# Side-chain replacements in a nanobody against Rickettsia conorii CspA

A lone tryptophan lay among the phenylalanines and lysines of the site that a designed nanobody (VHH) covered on its target, the cold shock-like protein CspA of Rickettsia conorii. All structures and changes in binding described here were computed, and none was measured.

Target sequence: MATNIVGKVKWYNSTKNFGFIEQDNGGKDVFVHKSAVDAAGLHSLEEGQDVIFDLEEKQGKAYAVNLRIK

Starting nanobody: EVQLVESGGGLVQPGGSLRLSCAASGFTVEDAAMGWFRQAPGQEREFVALIYPLRGQTDYSDSARGRFTISRDNAKNTVYLQMNSLKPEDTGVYFCAARDVSRDTFSGDYDYWGQGTQVTVSS

Here is the predicted structure of the unmutated complex.
Amino acid sequence: MATNIVGKVKWYNSTKNFGFIEQDNGGKDVFVHKSAVDAAGLHSLEEGQDVIFDLEEKQGKAYAVNLRIK
Amino acid sequence: EVQLVESGGGLVQPGGSLRLSCAASGFTVEDAAMGWFRQAPGQEREFVALIYPLRGQTDYSDSARGRFTISRDNAKNTVYLQMNSLKPEDTGVYFCAARDVSRDTFSGDYDYWGQGTQVTVSS
């Protein structure tokens, strides 16, 4: 599991409960779900918000966990 | 009621191609993480391919990368697995799976599974 990845919220749709984070060092966009946003104590994410997260993968699904504002 | 129905399996010679279909009802495939898995007799079910909601980013197992392509037709509410350069080790039952992104967490198991379609690669 990759940790302490720095990224920027590309977009987040609070109605659909997910979005994507662009990684600062390149690489593909990382899926982020409302569950990670809630666990961070946030109600939503704003486009362009700087974040730090860990990357988790289960059964081929890759997504952000341990999300926090930079 | 959510249903996933796989089709397109069959017997094919090594080097051949097949296209599997997964027709979904009860939800919109564009709003789900949709995956393909396979299981050979006596083995655990293994990940093959995944397409993420909306943008359609894809991921593949090492064995599938370069040979298989997952795709989605939102108008037909259907997901496909194009399998090229098939090998005997690709033989197994192929399952379509869905993870509904409206749930409280994304990290759990897939919510829905089809009954599978048999793919046999043999000369």

Residues were numbered sequentially along each chain, without an antibody scheme. Each step was made on, and compared with, the baseline, meaning the best design up to that point.

## The aromatic face and target Lys61

Step 1 combined Tyr52Phe in CDR2 with Val101Met and Phe106Lys in CDR3. Binder Tyr52 had rested on target Phe20 and Phe31 and hydrogen-bonded to the Ala62 backbone. Binder Val101 had met target Phe18, Phe31 and His33, and binder Phe106 had lain against target Phe31, His33, Lys61 and Tyr63. The modelled interaction got far weaker, and the starting design was retained. The new side chains could not be placed reliably. A lost hydroxyl or a charge among aromatic rings could have contributed, but no replacement was isolated.

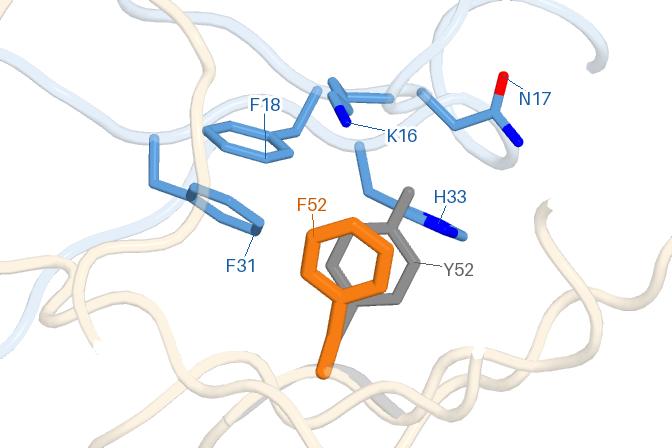
Tyr52Phe, with the old binder laid onto the new pose, showing the old side chain in gray, the new in orange, and target Lys16, Asn17, Phe18, Phe31 and His33 in blue. Here and below, any dashes link polar atoms that lie close in one sampled model; the description keeps to bonds found in a majority of the models.

Step 2 introduced Gln57Asn in CDR2 and Arg99Glu and Val101Leu in CDR3. On the target, the glutamine had bonded to the Asp29 backbone, the arginine had lain against Lys61, and the valine had touched Phe18 and Phe31. The set was predicted to be beneficial and became the baseline. Binder Asn57 now met target Phe20, Glu99 formed a salt bridge with target Lys61, and Leu101 kept target Phe31 and a backbone bond to His33. Binder Ser107 and Asp109 also engaged target Lys58. Turning a like charge beside Lys61 into an opposite one plausibly helped, although the credit could not be divided.

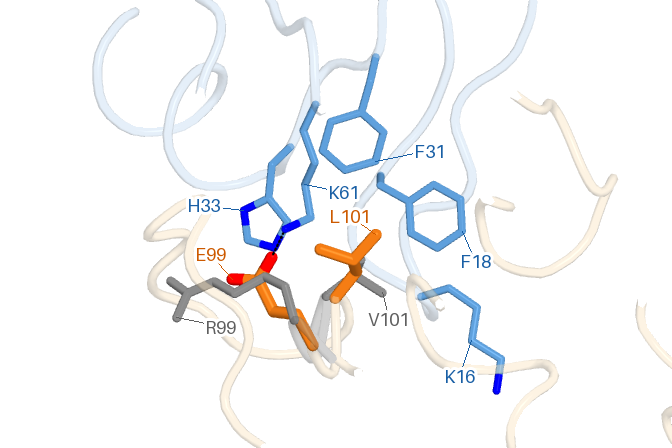
Val101Leu and Arg99Glu, with target Lys16, Phe18, Phe31, His33 and Lys61.

## CDR3 near target His33

Step 3, Arg103Gly, removed a side chain from a residue whose backbone bonded to target His33. The replacement was predicted to be neutral and was not kept. Glycine preserved that bond and added one to target Asn17, suggesting that this position worked through its main chain.

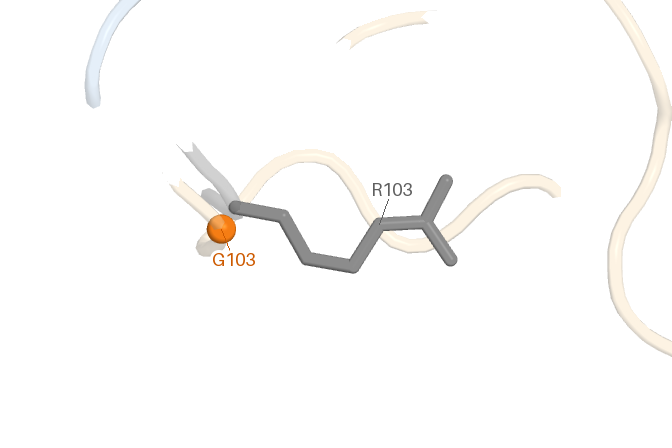
Arg103Gly, with no target residue near enough to be drawn.

In step 4, Thr105Glu altered a residue that only grazed target His33. The modelled interaction was essentially unchanged, and the baseline stood. Glutamate was equally peripheral, and the salt bridge from binder Asp109 to target Lys58 disappeared without evident net cost.

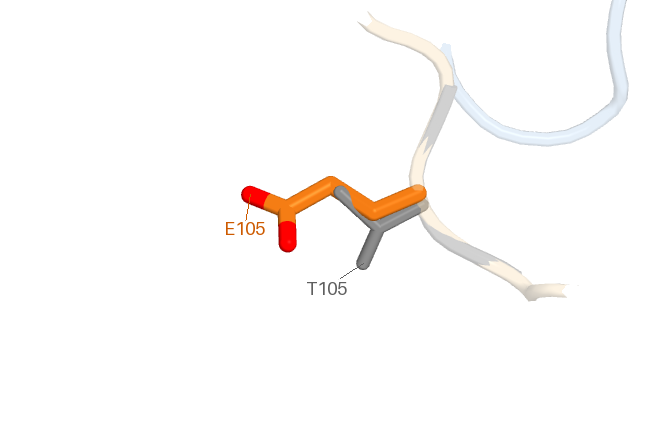
Thr105Glu, with no target residue within drawing range.

## CDR2 at target Trp11

Step 5 made Arg55Met, where the arginine had leaned on target Trp11. Predicted binding weakened, so arginine stayed. Methionine still reached the tryptophan, which implied that contact alone was insufficient. A positively charged guanidinium group can form a cation–π interaction with an indole ring, an attraction that methionine cannot supply.

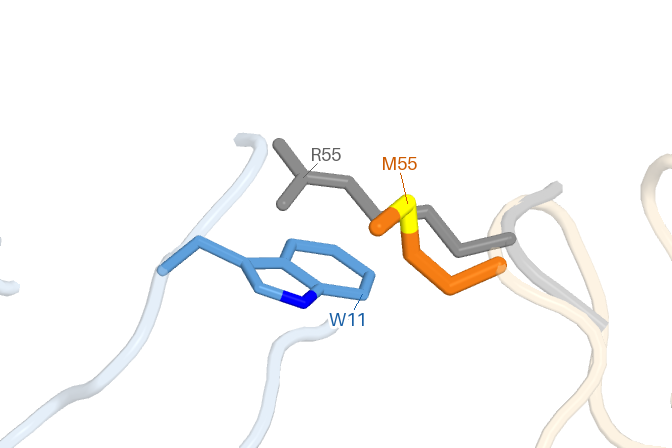
Arg55Met beside target Trp11.

## CDR1 and the edge of CDR3

Step 6 placed Ala32Tyr in CDR1, where alanine had made no lasting contact with the target. The modelled interaction got stronger, and Tyr32 was carried forward. The tyrosine had no persistent partner on the target either, so its own contacts did not explain the gain. An indirect effect was possible, since binder Phe47, Ser102 and Arg103 gained contacts with target Gln59, Lys16 and Asn17, respectively.

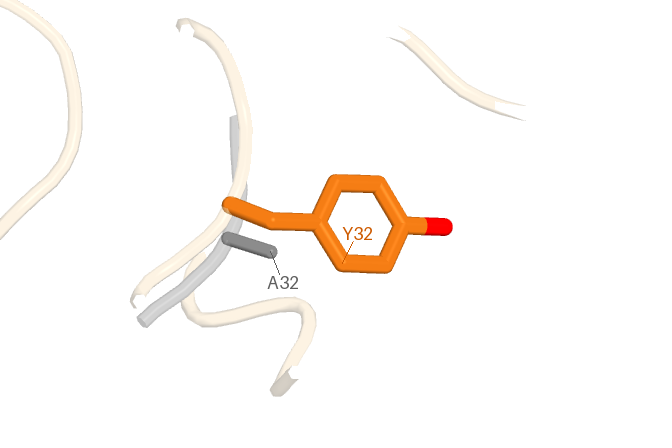
Ala32Tyr, with no target residue close enough to appear.

Step 7, Thr105His, returned to the CDR3 threonine that skimmed target His33. It was predicted to be neutral and was not adopted. Histidine, like glutamate before it, hardly reached the target, which probably accounted for the tolerance of this position.

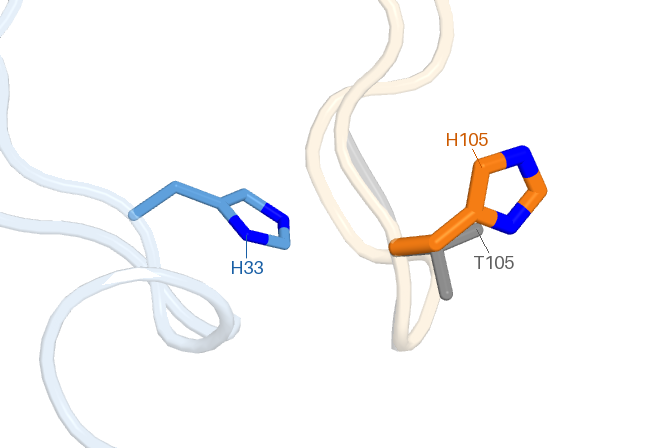
Thr105His near target His33.

In step 8, Ala33Leu enlarged another CDR1 alanine that lacked a stable target contact. This replacement was predicted to be beneficial and entered the baseline. Leucine settled against target Lys61, while binder Leu50 gained contact with target Gly60. The stem of a lysine is hydrocarbon, and the larger side chain probably filled space beside it, complementing the charge pairing supplied by binder Glu99.

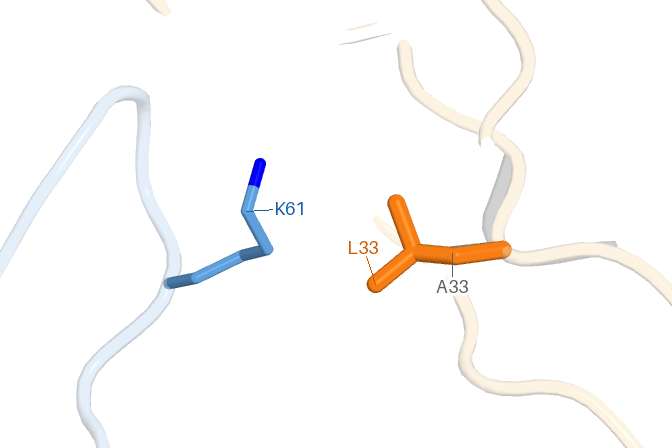
Ala33Leu beside target Lys61.

## The aromatic residues of CDR3

Step 9, Phe106Tyr, added a hydroxyl to the ring that sat among target Phe31, His33, Lys61 and Tyr63. The modelled interaction got much weaker, and phenylalanine was retained. Tyrosine kept the aromatic neighbors but lost Lys61, and contacts from binder Phe47 to target Gln59 and from binder Leu50 to target Gly60 also lapsed. The site may have lacked room or a bonding partner for the hydroxyl, forcing the binder to shift.

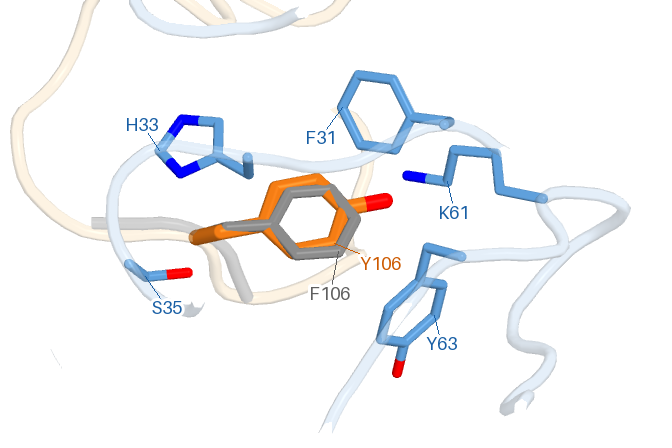
Phe106Tyr among target Phe31, His33, Ser35, Lys61 and Tyr63.

Step 10 made Tyr110Trp at a residue that lay against target Gln59 and bonded to its backbone. The replacement was predicted to be deleterious and was dropped. Tryptophan preserved those interactions and also reached target Lys61, but binder Phe47 and Leu50 again lost target Gln59 and Gly60, respectively. The bulkier ring may have disturbed its neighbors' fit around this target loop.

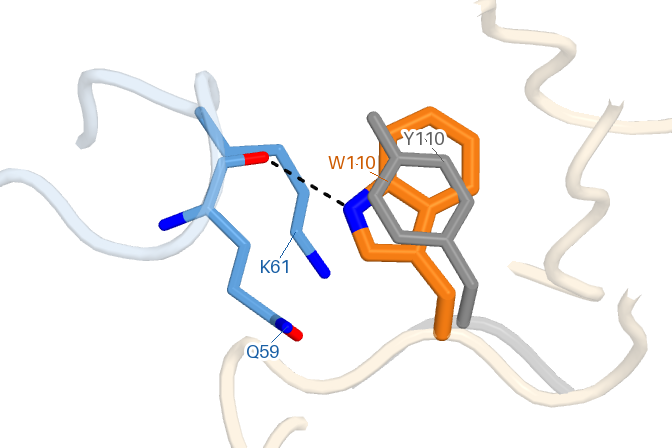
Tyr110Trp with target Gln59 and Lys61.

## CDR2 and the target loops

Step 11 combined Leu50Glu, Arg55Ile and Thr105His. On the target, the leucine had touched Gly60 and Lys61, the arginine had rested on Trp11, and the threonine had brushed His33. Together they were predicted to be strongly deleterious, and none was kept. Binder Glu50 formed a salt bridge with target Lys61, Ile55 still touched target Trp11, and His105 remained marginal. However, binder Leu33 parted from Lys61, and binder Asp31 lost its salt bridge to target Lys16. Because Thr105His had been neutral on an earlier baseline, the other replacements were the likelier causes. Another carboxylate at a lysine already paired with binder Glu99 may have been a poor exchange for nonpolar packing, and losing Arg55 may have added to the cost.

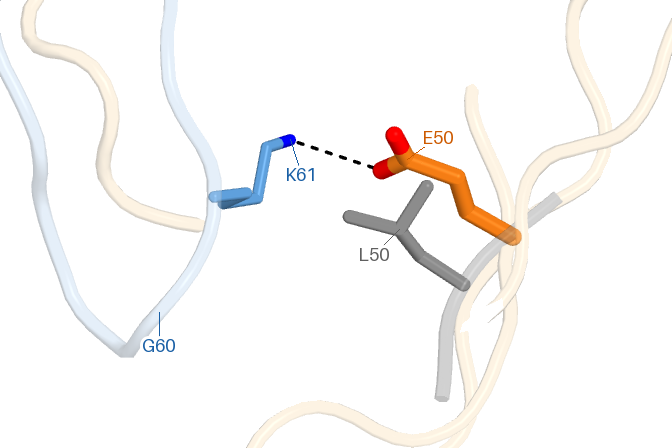
Leu50Glu with target Gly60 and Lys61.

In step 12, Asp59Trp replaced an aspartate that touched target Lys28. The modelled interaction weakened, leaving the baseline in place. Tryptophan contacted target Lys28 and Ala62, but the added surface apparently did not compensate for its bulk or for the loss of a negative charge near the lysine.

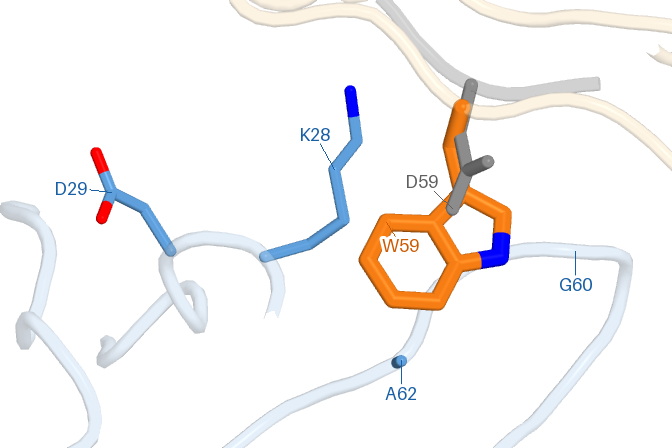
Asp59Trp with target Lys28, Asp29, Gly60 and Ala62.

## Around target Asn17 and Trp11

Step 13, Asp104Gly, changed a CDR3 residue that hydrogen-bonded to target Asn17. It was predicted to be deleterious, and aspartate remained. Glycine made only glancing contact with target Asn17, His33 and Ser35. The missing bond and a more flexible loop were both plausible causes.

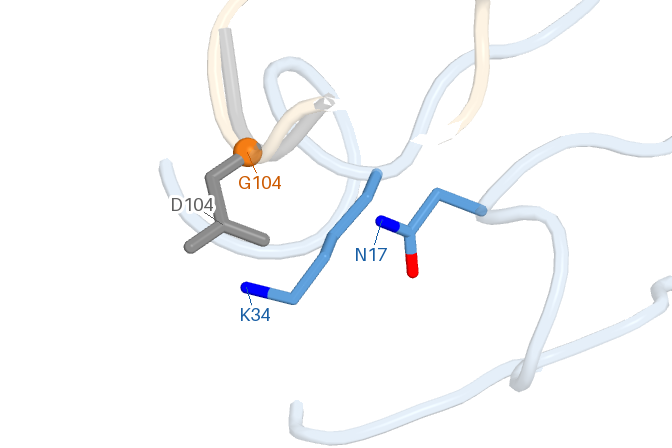
Asp104Gly with target Asn17 and Lys34.

Step 14, Arg55Ala, shortened the CDR2 side chain that lay on target Trp11. The modelled interaction got weaker, and the replacement was set aside. Alanine held no lasting target contact, and binder Asp31 and Leu54 both lost target Lys16. Together with the methionine result, this suggested a need for arginine's charge as well as its reach.

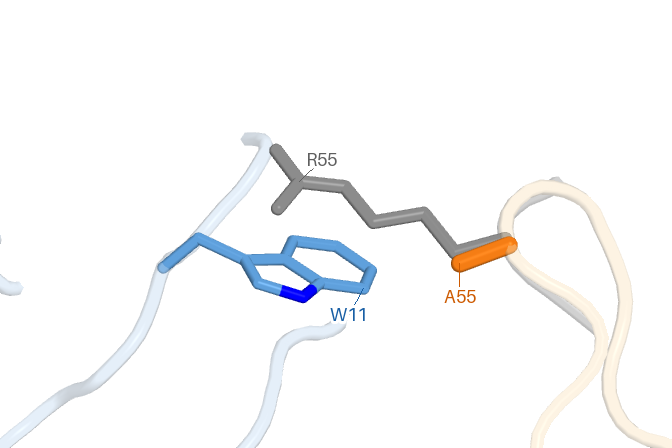
Arg55Ala near target Trp11.

## The whole interface

The best design was the baseline set in step 8, carrying Ala32Tyr, Ala33Leu, Gln57Asn, Arg99Glu and Val101Leu. Its interface was modelled with confidence, and its predicted interaction was far stronger than that of the starting nanobody.

Final nanobody: EVQLVESGGGLVQPGGSLRLSCAASGFTVEDYLMGWFRQAPGQEREFVALIYPLRGNTDYSDSARGRFTISRDNAKNTVYLQMNSLKPEDTGVYFCAAEDLSRDTFSGDYDYWGQGTQVTVSS

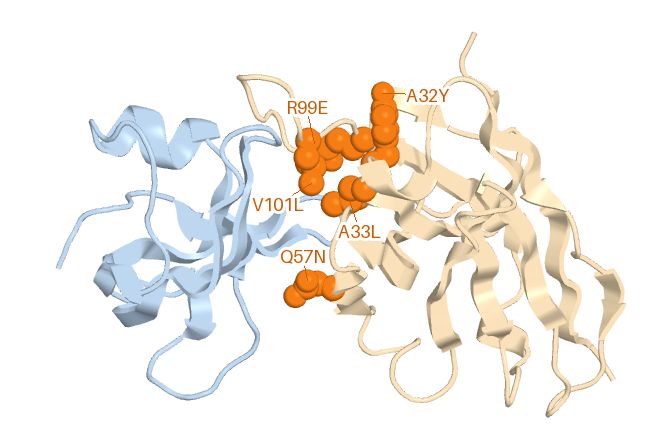
The final complex, with the target in pale blue, the binder in pale orange, and side chains that differ from the start as orange spheres.

The predictions favored a binder that covered the target's aromatic face and surrounded target Lys61. Binder Tyr52, Pro53, Leu54, Leu101 and Phe106 supplied the largely nonpolar cover, with phenylalanine strongly preferred to tyrosine at 106. Around the lysine, the favored arrangement was leucine at binder positions 33 and 50 and glutamate at 99, although positions 50 and 99 were varied only in combinations. Elsewhere, the predictions preferred arginine at 55 for target Trp11, aspartate at 59 for target Lys28, aspartate at 104 for target Asn17, and tyrosine at 32 for reasons that remained unclear. Binder positions 103 and 105 tolerated the replacements tried. The predictions disfavored a polar group at 106, tryptophan at 59 or 110, glycine at 104 and uncharged residues at 55, even when the new side chain kept or extended its contact with the target.